Fitting a nanobody to a Gluconobacter GH32 domain

Charged side chains are costly to cover because they must give up water, while oily ones reward a close fit. This site, on a GH32 C-terminal domain-containing protein from Gluconobacter, has both. Its strands and loops mix acids and an arginine with valine, methionine and tyrosine, and a nanobody must suit them all at once.

Every structure and effect described here is computed, with a model judging each predicted interface, and none is measured.

The target sequence: MAWKLPDSVADCTDFADAVLELQLIIGPDGDVAVLTVAATEDGMFGTEILYDPTRRELVVDRSRSGVLVPDTTFTTRHVAPLSPQDGVVRLRVIVDRSSVEIFAADGLVRMTEVVFPPPHATTVTLGSYAGSACFRSVKARWFR

The starting nanobody: EVQLVESGGGLVQAGGSLRLSCVASGITVETATLAWYRQPPGNERDWVATITRYTPYYADSVKGRFTVSRDNAKNTLYLQMNSLEPEDTATYYCWDFNNQIWGQGTLVTVSS

Here is the predicted structure of the unmutated complex.
């Protein structure tokens, strides 16, 4: 299941910088959380950020972030180990015109992805595989 | 060669249900980004639903009534359509993002 961000999310008509901060509460069922940024409403483009609490992995997949030419040298999926702190994963995601930066574990885990979003790719969605992921303290703001 | 073949369309009364199938060959449905579109008579194709490797997305007009899913063993994409309305009458097409191809379409007619 996915839902749109709270009412405080500003419209990103020109791909202005945005900062997204949230807490992911790890439940007993091991459900995988999915955050999609720089996305089109039809889901055709977007950068997908996943947390798998069973594997304790943060995954970033940019394969649909925009116009990509697949070849053997172009890595589209990156994985970092990430353990929760007191049952919580805190994420800060910075979305720019050509990059997505993800910070977790107070900055000890950092992933930076070059992306090529189409002009209307301003949607953010939150969801999970089984629909039971819990997101708290979700904040989005524009930064110039 | 990548091929998408839709089936399951037909005539149904308003309020009824149908499940459409899109059987794929030449791609792996489990990891593909696939979408359903529909073309009402005399109109442009409209986006209905997308399923990525990770998550589904729905147009506002079908949210809560339609569900996209897949059966990896059968390499098949499904569209479950519930609470059908006459406005849902259209030819429904399966689309593969990576290869930019369409299926042939399957006609759904919803009568009053």
């Amino acid at each position: 299941m996915a839902w749109k961000l709270p009412d405080s999310v500003a419209d990103c008509t020109d791909f202005a910088d945005a900062v997204l901060e949230l807490q992911l509460i790890i439940g007993p069922d091991g459900d995988v959380a999915v955050l999609t940024v720089a996305a089109t409403e039809d889901g055709m483009f977007g950068t997908e950020i996943l947390y798998d609490p069973t594997r304790r992995e943060l995954v970033v997949d940019r394969s649909r972030s925009g116009v990509l030419v697949p070849d053997t040298t172009f890595t589209t999926r990156h994985v970092a180990p990430l353990s929760p702190q007191d049952g919580v994963v805190r994420l800060r995601v910075i979305v720019d015109r050509s990059s997505v930066e993800i910070f977790a574990a107070d900055g000890l885990v950092r992933m930076t992805e070059v992306v090529f979003p189409p002009p209307h790719a301003t949607t953010v969605t939150l969801g999970s595989y089984a629909g039971s992921a819990c997101f708290r303290s979700v904040k989005a703001r524009w930064f110039r | 060669e990548v091929q998408l073949v839709e089936s399951g369309g037909g005539l149904v009364q308003a309020g009824g249900s149908l499940r459409l199938s899109c059987v794929a060959s030449g791609i792996t449905v489990e990891t593909a980004t696939l979408a359903w579109y529909r073309q009402p008579p005399g109109n442009e194709r409209d986006w209905v639903a997308t399923i990525t490797r990770y998550t589904p997305y729905y147009a506002d007009s079908v949210k809560g009534r339609f569900t996209v899913s897949r059966d990896n063993a059968k390499n098949t994409l499904y569209l479950q359509m519930n609470s059908l309305e006459p406005e849902d009458t259209a030819t429904y097409y399966c689309w593969d993002f990576n290869n930019q191809i369409w299926g042939q379409g399957t006609l759904v007619t919803v009568s009053s």

Residues are numbered sequentially along each chain, with no antibody numbering scheme. Each round modifies the best design so far, initially this one.

The first round changes the binder's arginine 53 to tryptophan, tyrosine 57 to threonine and phenylalanine 97 to tryptophan. On the target, Arg53 sits near the like-charged Arg77, Tyr57 hydrogen-bonds to Thr36 and lies against Asp42 and Gly43, and Phe97 touches Met44 and Phe45. The predicted loss is large. No reliable pose emerges, and the blame cannot be divided among the three.

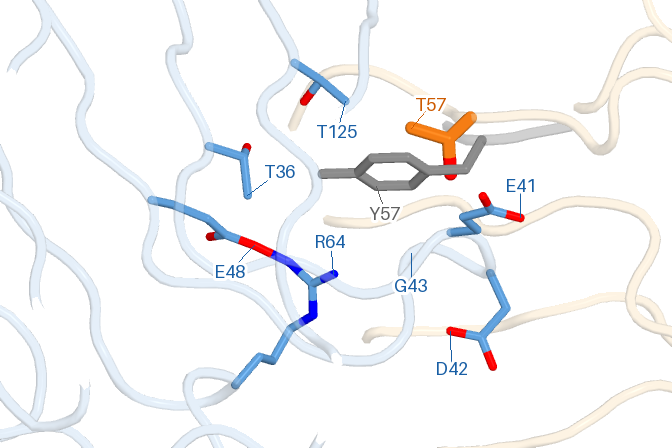
Tyrosine 57 to threonine near the target's Thr36, Asp42 and Gly43, with the old side chain gray, the new one orange and target residues blue. These views use one predicted model apiece and draw its polar contacts as dashes; the text goes by what most predictions agree on, which may be fewer bonds.

Round two changes tyrosine 54 to serine. This CDR2 tyrosine rests against the target's Glu48, Leu50, Asp61 and Tyr129, and hydrogen-bonds to Asp61. The variant is expected to be a much weaker binder. The model cannot place it with confidence, suggesting that this arrangement depends on the ring's reach.

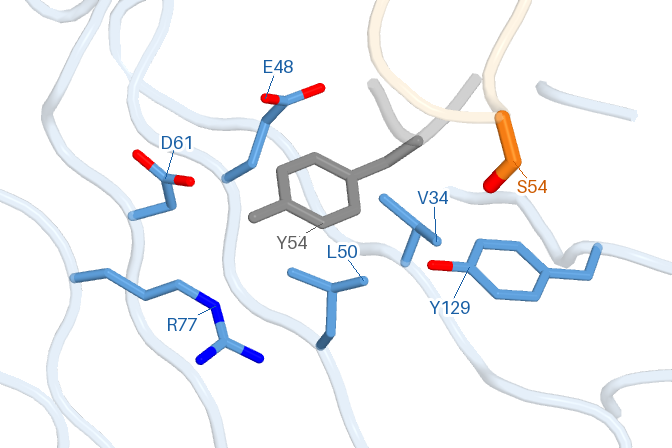
Tyrosine 54 to serine, overlaid on the earlier pose near the target's Leu50, Asp61 and Tyr129.

Round three changes threonine 52 to arginine, tyrosine 54 to arginine and tyrosine 57 to aspartate. Besides the two tyrosines' contacts, this involves Thr52's hydrogen bond to the target's Glu48 and its packing against Arg64. A large predicted loss follows, without a dependable pose. The new charges may be poorly placed, since they could bring arginine near the target's Arg64 and aspartate near its Asp42.

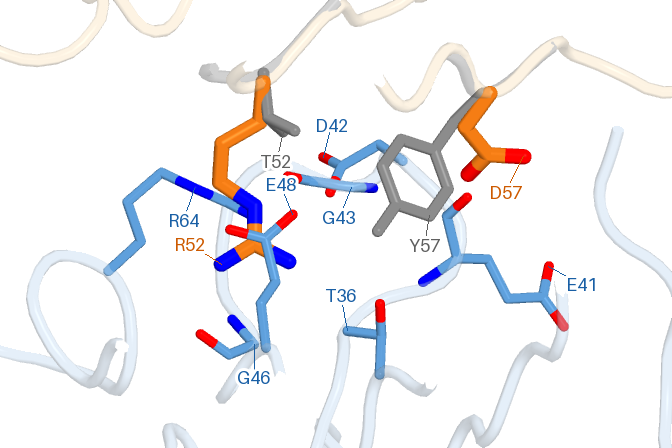
Tyrosine 57 to aspartate and threonine 52 to arginine, overlaid on the earlier pose near the target's Asp42, Glu48 and Arg64.

Next come threonine 33 to serine, tyrosine 54 to phenylalanine and phenylalanine 97 to leucine. Thr33, in CDR1, both touches and hydrogen-bonds to the target's Arg64, while the two rings meet its Asp61 and Met44 patches respectively. Predicted binding is far weaker, and the pose is uncertain. Phenylalanine lacks the hydroxyl to bond with Asp61, though that is only one possible cause.

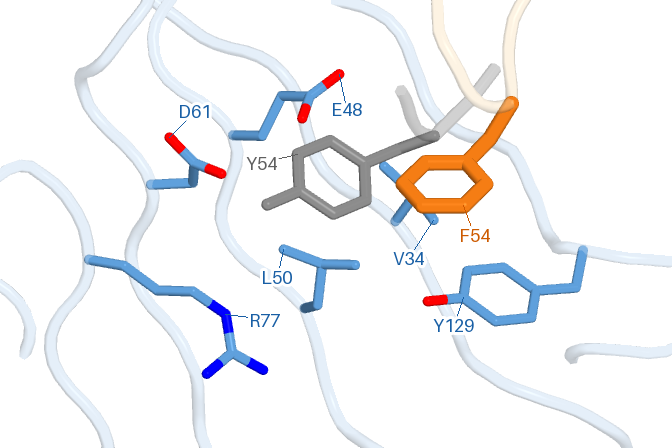
Tyrosine 54 to phenylalanine near the target's Glu48, Leu50 and Asp61.

Round five changes only threonine 33 to isoleucine, at the contact with the target's Arg64. This too is expected to be a much weaker binder, with no settled pose. Isoleucine removes a hydroxyl and adds bulk, and either might disturb the fit beside the arginine.

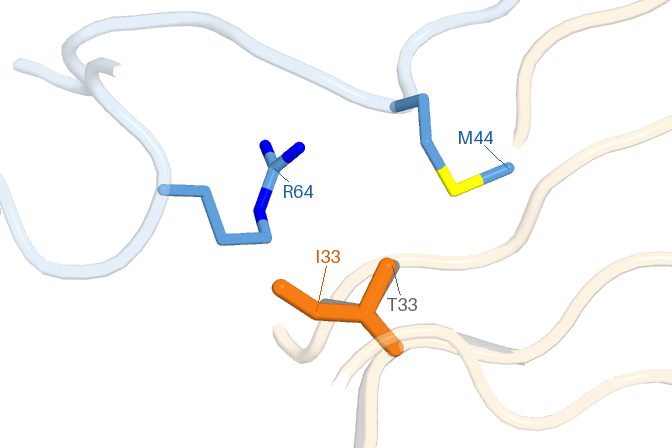
Threonine 33 to isoleucine, overlaid on the earlier pose near the target's Met44 and Arg64.

In round six, tyrosine 54 to leucine replaces the ring lying against the target's Leu50 and Asp61. The result is a large predicted loss and no trustworthy placement. An oily side chain alone apparently cannot stand in for tyrosine in this setting.

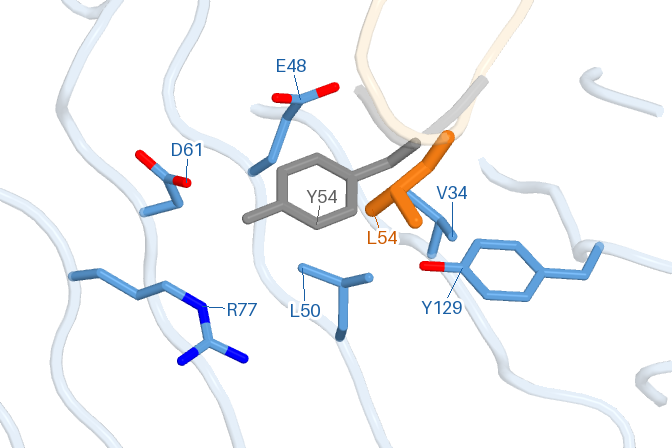
Tyrosine 54 to leucine, overlaid on the earlier pose near the target's Leu50, Asp61 and Tyr129.

Round seven combines arginine 53 to lysine, tyrosine 57 to proline and phenylalanine 97 to valine. The old residues sit by the target's Arg77, Asp42 and Met44 respectively. Expected binding falls sharply, and no firm pose remains. Lysine keeps the positive charge while two aromatic surfaces disappear, and proline may also distort CDR2.

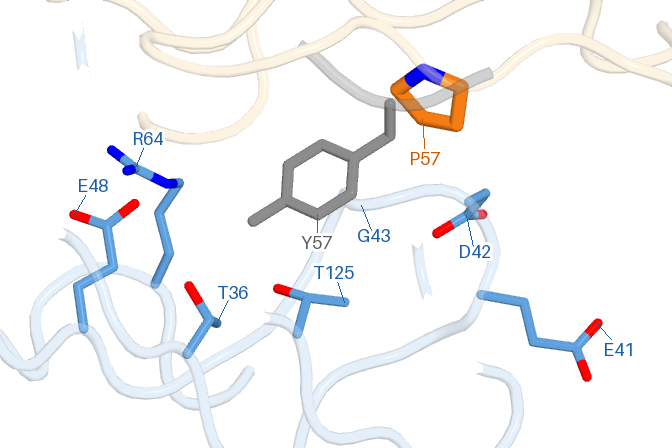
Tyrosine 57 to proline near the target's Thr36, Asp42 and Gly43.

Round eight changes threonine 50 to serine, tyrosine 54 to arginine and tyrosine 57 to serine. Thr50 hydrogen-bonds to the backbone of the target's Asp42, and the tyrosines bond to its Asp61 and Thr36. Again the predicted loss is large and the placement unreliable. Serine could in principle keep Thr50's bond, so the missing rings are plausible but unproven culprits.

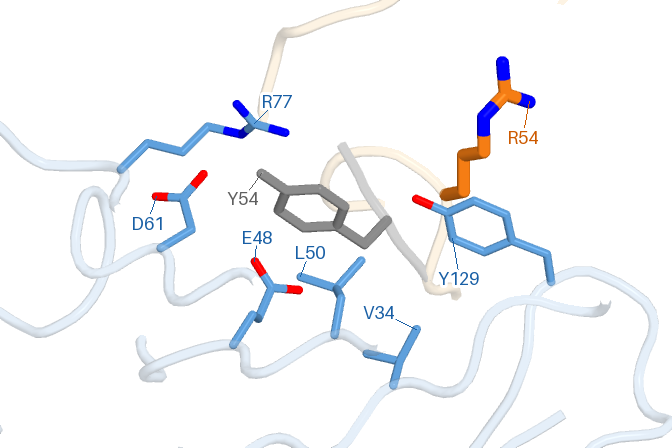
Tyrosine 54 to arginine, overlaid on the earlier pose near the target's Glu48, Asp61 and Arg77.

Round nine changes threonine 33 to valine, proline 56 to lysine and phenylalanine 97 to leucine. Thr33 bonds to the target's Arg64, Pro56 has no consistent contact, and Phe97 lies against Met44 and Phe45. This variant is expected to be a much stronger binder and becomes the best design so far, carrying all three changes forward.

Val33 still touches Arg64 without the hydrogen bond, Leu97 keeps only Met44, and Lys56 makes no lasting contact. Elsewhere, the binder's Glu30 gains a hydrogen bond to the target's Tyr129, Arg53 leaves Arg77 for Tyr129, and Tyr54 picks up Val34. Thr52 loses its bond to Glu48 and its packing against Arg64. CDR2 seems to have settled differently, perhaps easing charge repulsion. Valine matches threonine's size, which may matter given the isoleucine result, but no single change can take the credit.

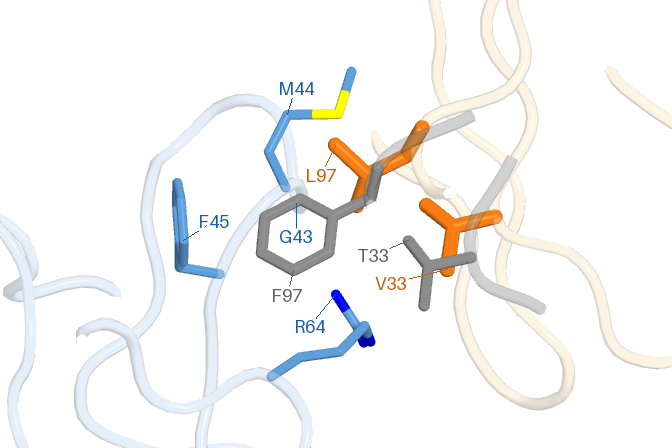
Phenylalanine 97 to leucine and threonine 33 to valine near the target's Met44, Phe45 and Arg64.

Round ten changes threonine 50 to tryptophan, replacing the residue bonded to the target's Asp42 backbone. It brings a large predicted loss, with no credible pose. The bulky ring probably cannot fit where a small hydroxyl meets the loop.

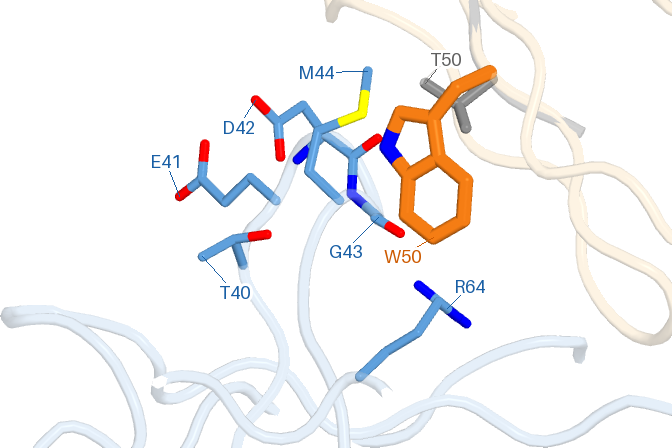
Threonine 50 to tryptophan, overlaid on the earlier pose near the target's Asp42, Gly43 and Met44.

Round eleven changes tryptophan 95 to phenylalanine in CDR3, where the tryptophan leans on the target's Met44. The variant is expected to be a weaker binder. Phe95 has no persistent contact with the target, so the smaller ring likely falls short of the methionine.

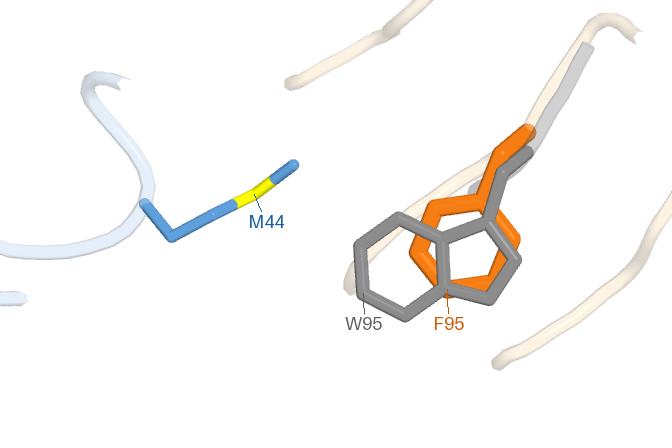
Tryptophan 95 to phenylalanine beside the target's Met44.

Round twelve joins threonine 50 to tryptophan with tyrosine 57 to phenylalanine and leucine 97 to methionine. On the target, Thr50 bonds to Asp42, Tyr57 now covers Asp42, Gly43 and Thr125, and Leu97 touches Met44. Predicted binding drops steeply, leaving no clear pose. Trp50 does that alone, so little can be learned about its companions.

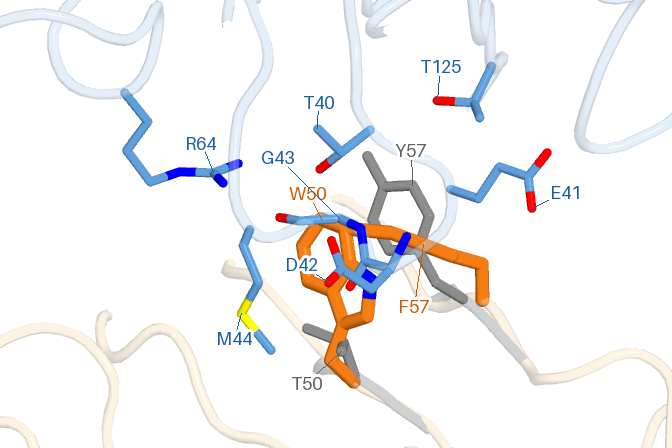
Tyrosine 57 to phenylalanine and threonine 50 to tryptophan, overlaid on the earlier pose near the target's Asp42, Gly43 and Thr125.

Round thirteen changes arginine 53 to glycine, threonine 55 to valine and tyrosine 57 to leucine. Arg53 lies against the target's Tyr129, Thr55 against Thr125, and Tyr57 across Asp42, Gly43 and Thr125. A much weaker binder is expected, and the model finds no convincing placement. Reduced packing and a more flexible CDR2 could both contribute.

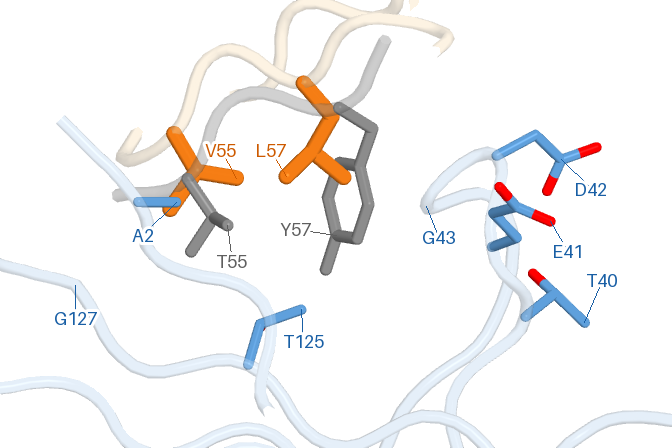
Tyrosine 57 to leucine and threonine 55 to valine near the target's Asp42, Gly43 and Thr125.

Round fourteen changes threonine 52 to valine, tyrosine 54 to valine and leucine 97 to methionine. Thr52 only grazes the target's Gly43, Glu48 and Arg64, Tyr54 now meets Val34, Leu50 and Tyr129, and Leu97 touches Met44. The predicted loss is large, with the pose unresolved. The earlier contacts do not reveal which change is responsible.

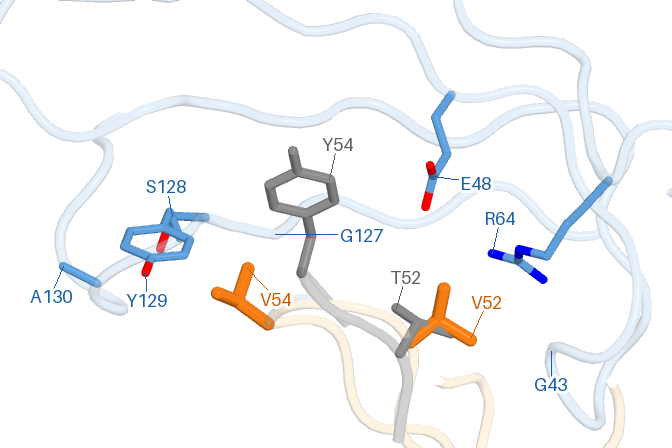
Tyrosine 54 to valine and threonine 52 to valine, overlaid on the earlier pose near the target's Glu48, Arg64 and Tyr129.

Round fifteen returns to tyrosine 54 to serine, with the tyrosine now resting on the target's Val34, Leu50 and Tyr129. This time there is a predicted gain, and the change is kept. Ser54 nestles against Val34, Ser128 and Tyr129, and its backbone hydrogen-bonds to that of Ser128, while the binder's Glu30 loses its bond to Tyr129. A small side chain probably lets CDR2 approach the target's strand. The contrast with round two suggests that the ring becomes dispensable once the round nine changes are present and it no longer bonds to Asp61.

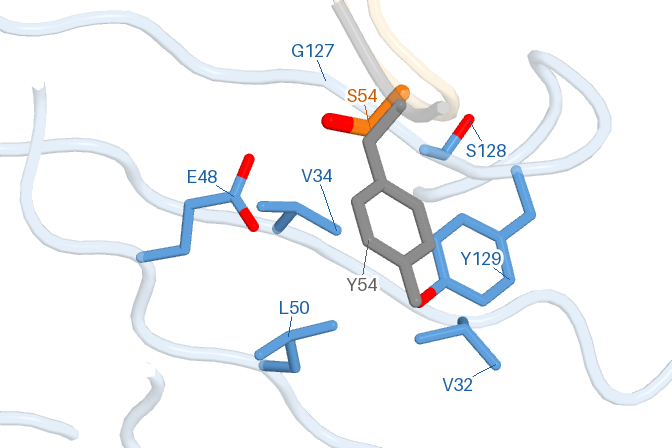
Tyrosine 54 to serine near the target's Val34, Ser128 and Tyr129.

The best design overall carries Val33, Ser54, Lys56 and Leu97. It has a confidently modelled interface and is expected to be a much stronger binder than the start.

Its sequence: EVQLVESGGGLVQAGGSLRLSCVASGITVETAVLAWYRQPPGNERDWVATITRSTKYYADSVKGRFTVSRDNAKNTLYLQMNSLEPEDTATYYCWDLNNQIWGQGTLVTVSS

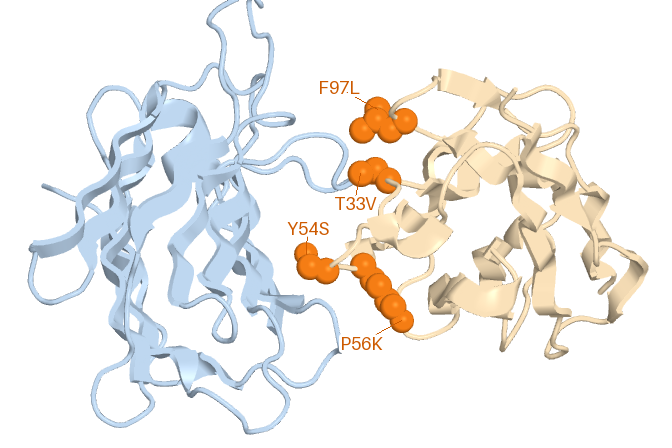
The final complex, with the target pale blue, the binder pale orange and side chains that differ from the start as orange spheres.

For this target, the predictions favor a close grip on the loop from Glu41 to Met44. The binder supplies framework Trp47 against Glu41 and Asp42, a small hydroxyl at position 50 for the Asp42 backbone, and Tyr57 across Asp42 and Gly43 with a hydrogen bond to Thr125. Every variant replacing Tyr57 is a predicted loss, though each carries other changes. The target's Met44 takes hydrophobic partners, Tyr37 and Leu97. Tryptophan is also favored over phenylalanine at binder position 95, although it is not among the final design's main contacts.

Elsewhere, the predictions favor compact Val33 against the target's Arg64, Arg53 against Tyr129, Thr55 against Thr125, and Ser54 pairing its backbone with Ser128. They argue against tryptophan at 50, isoleucine at 33 in the starting design, and adopting Ser54 without the changes that come with Val33, Lys56 and Leu97.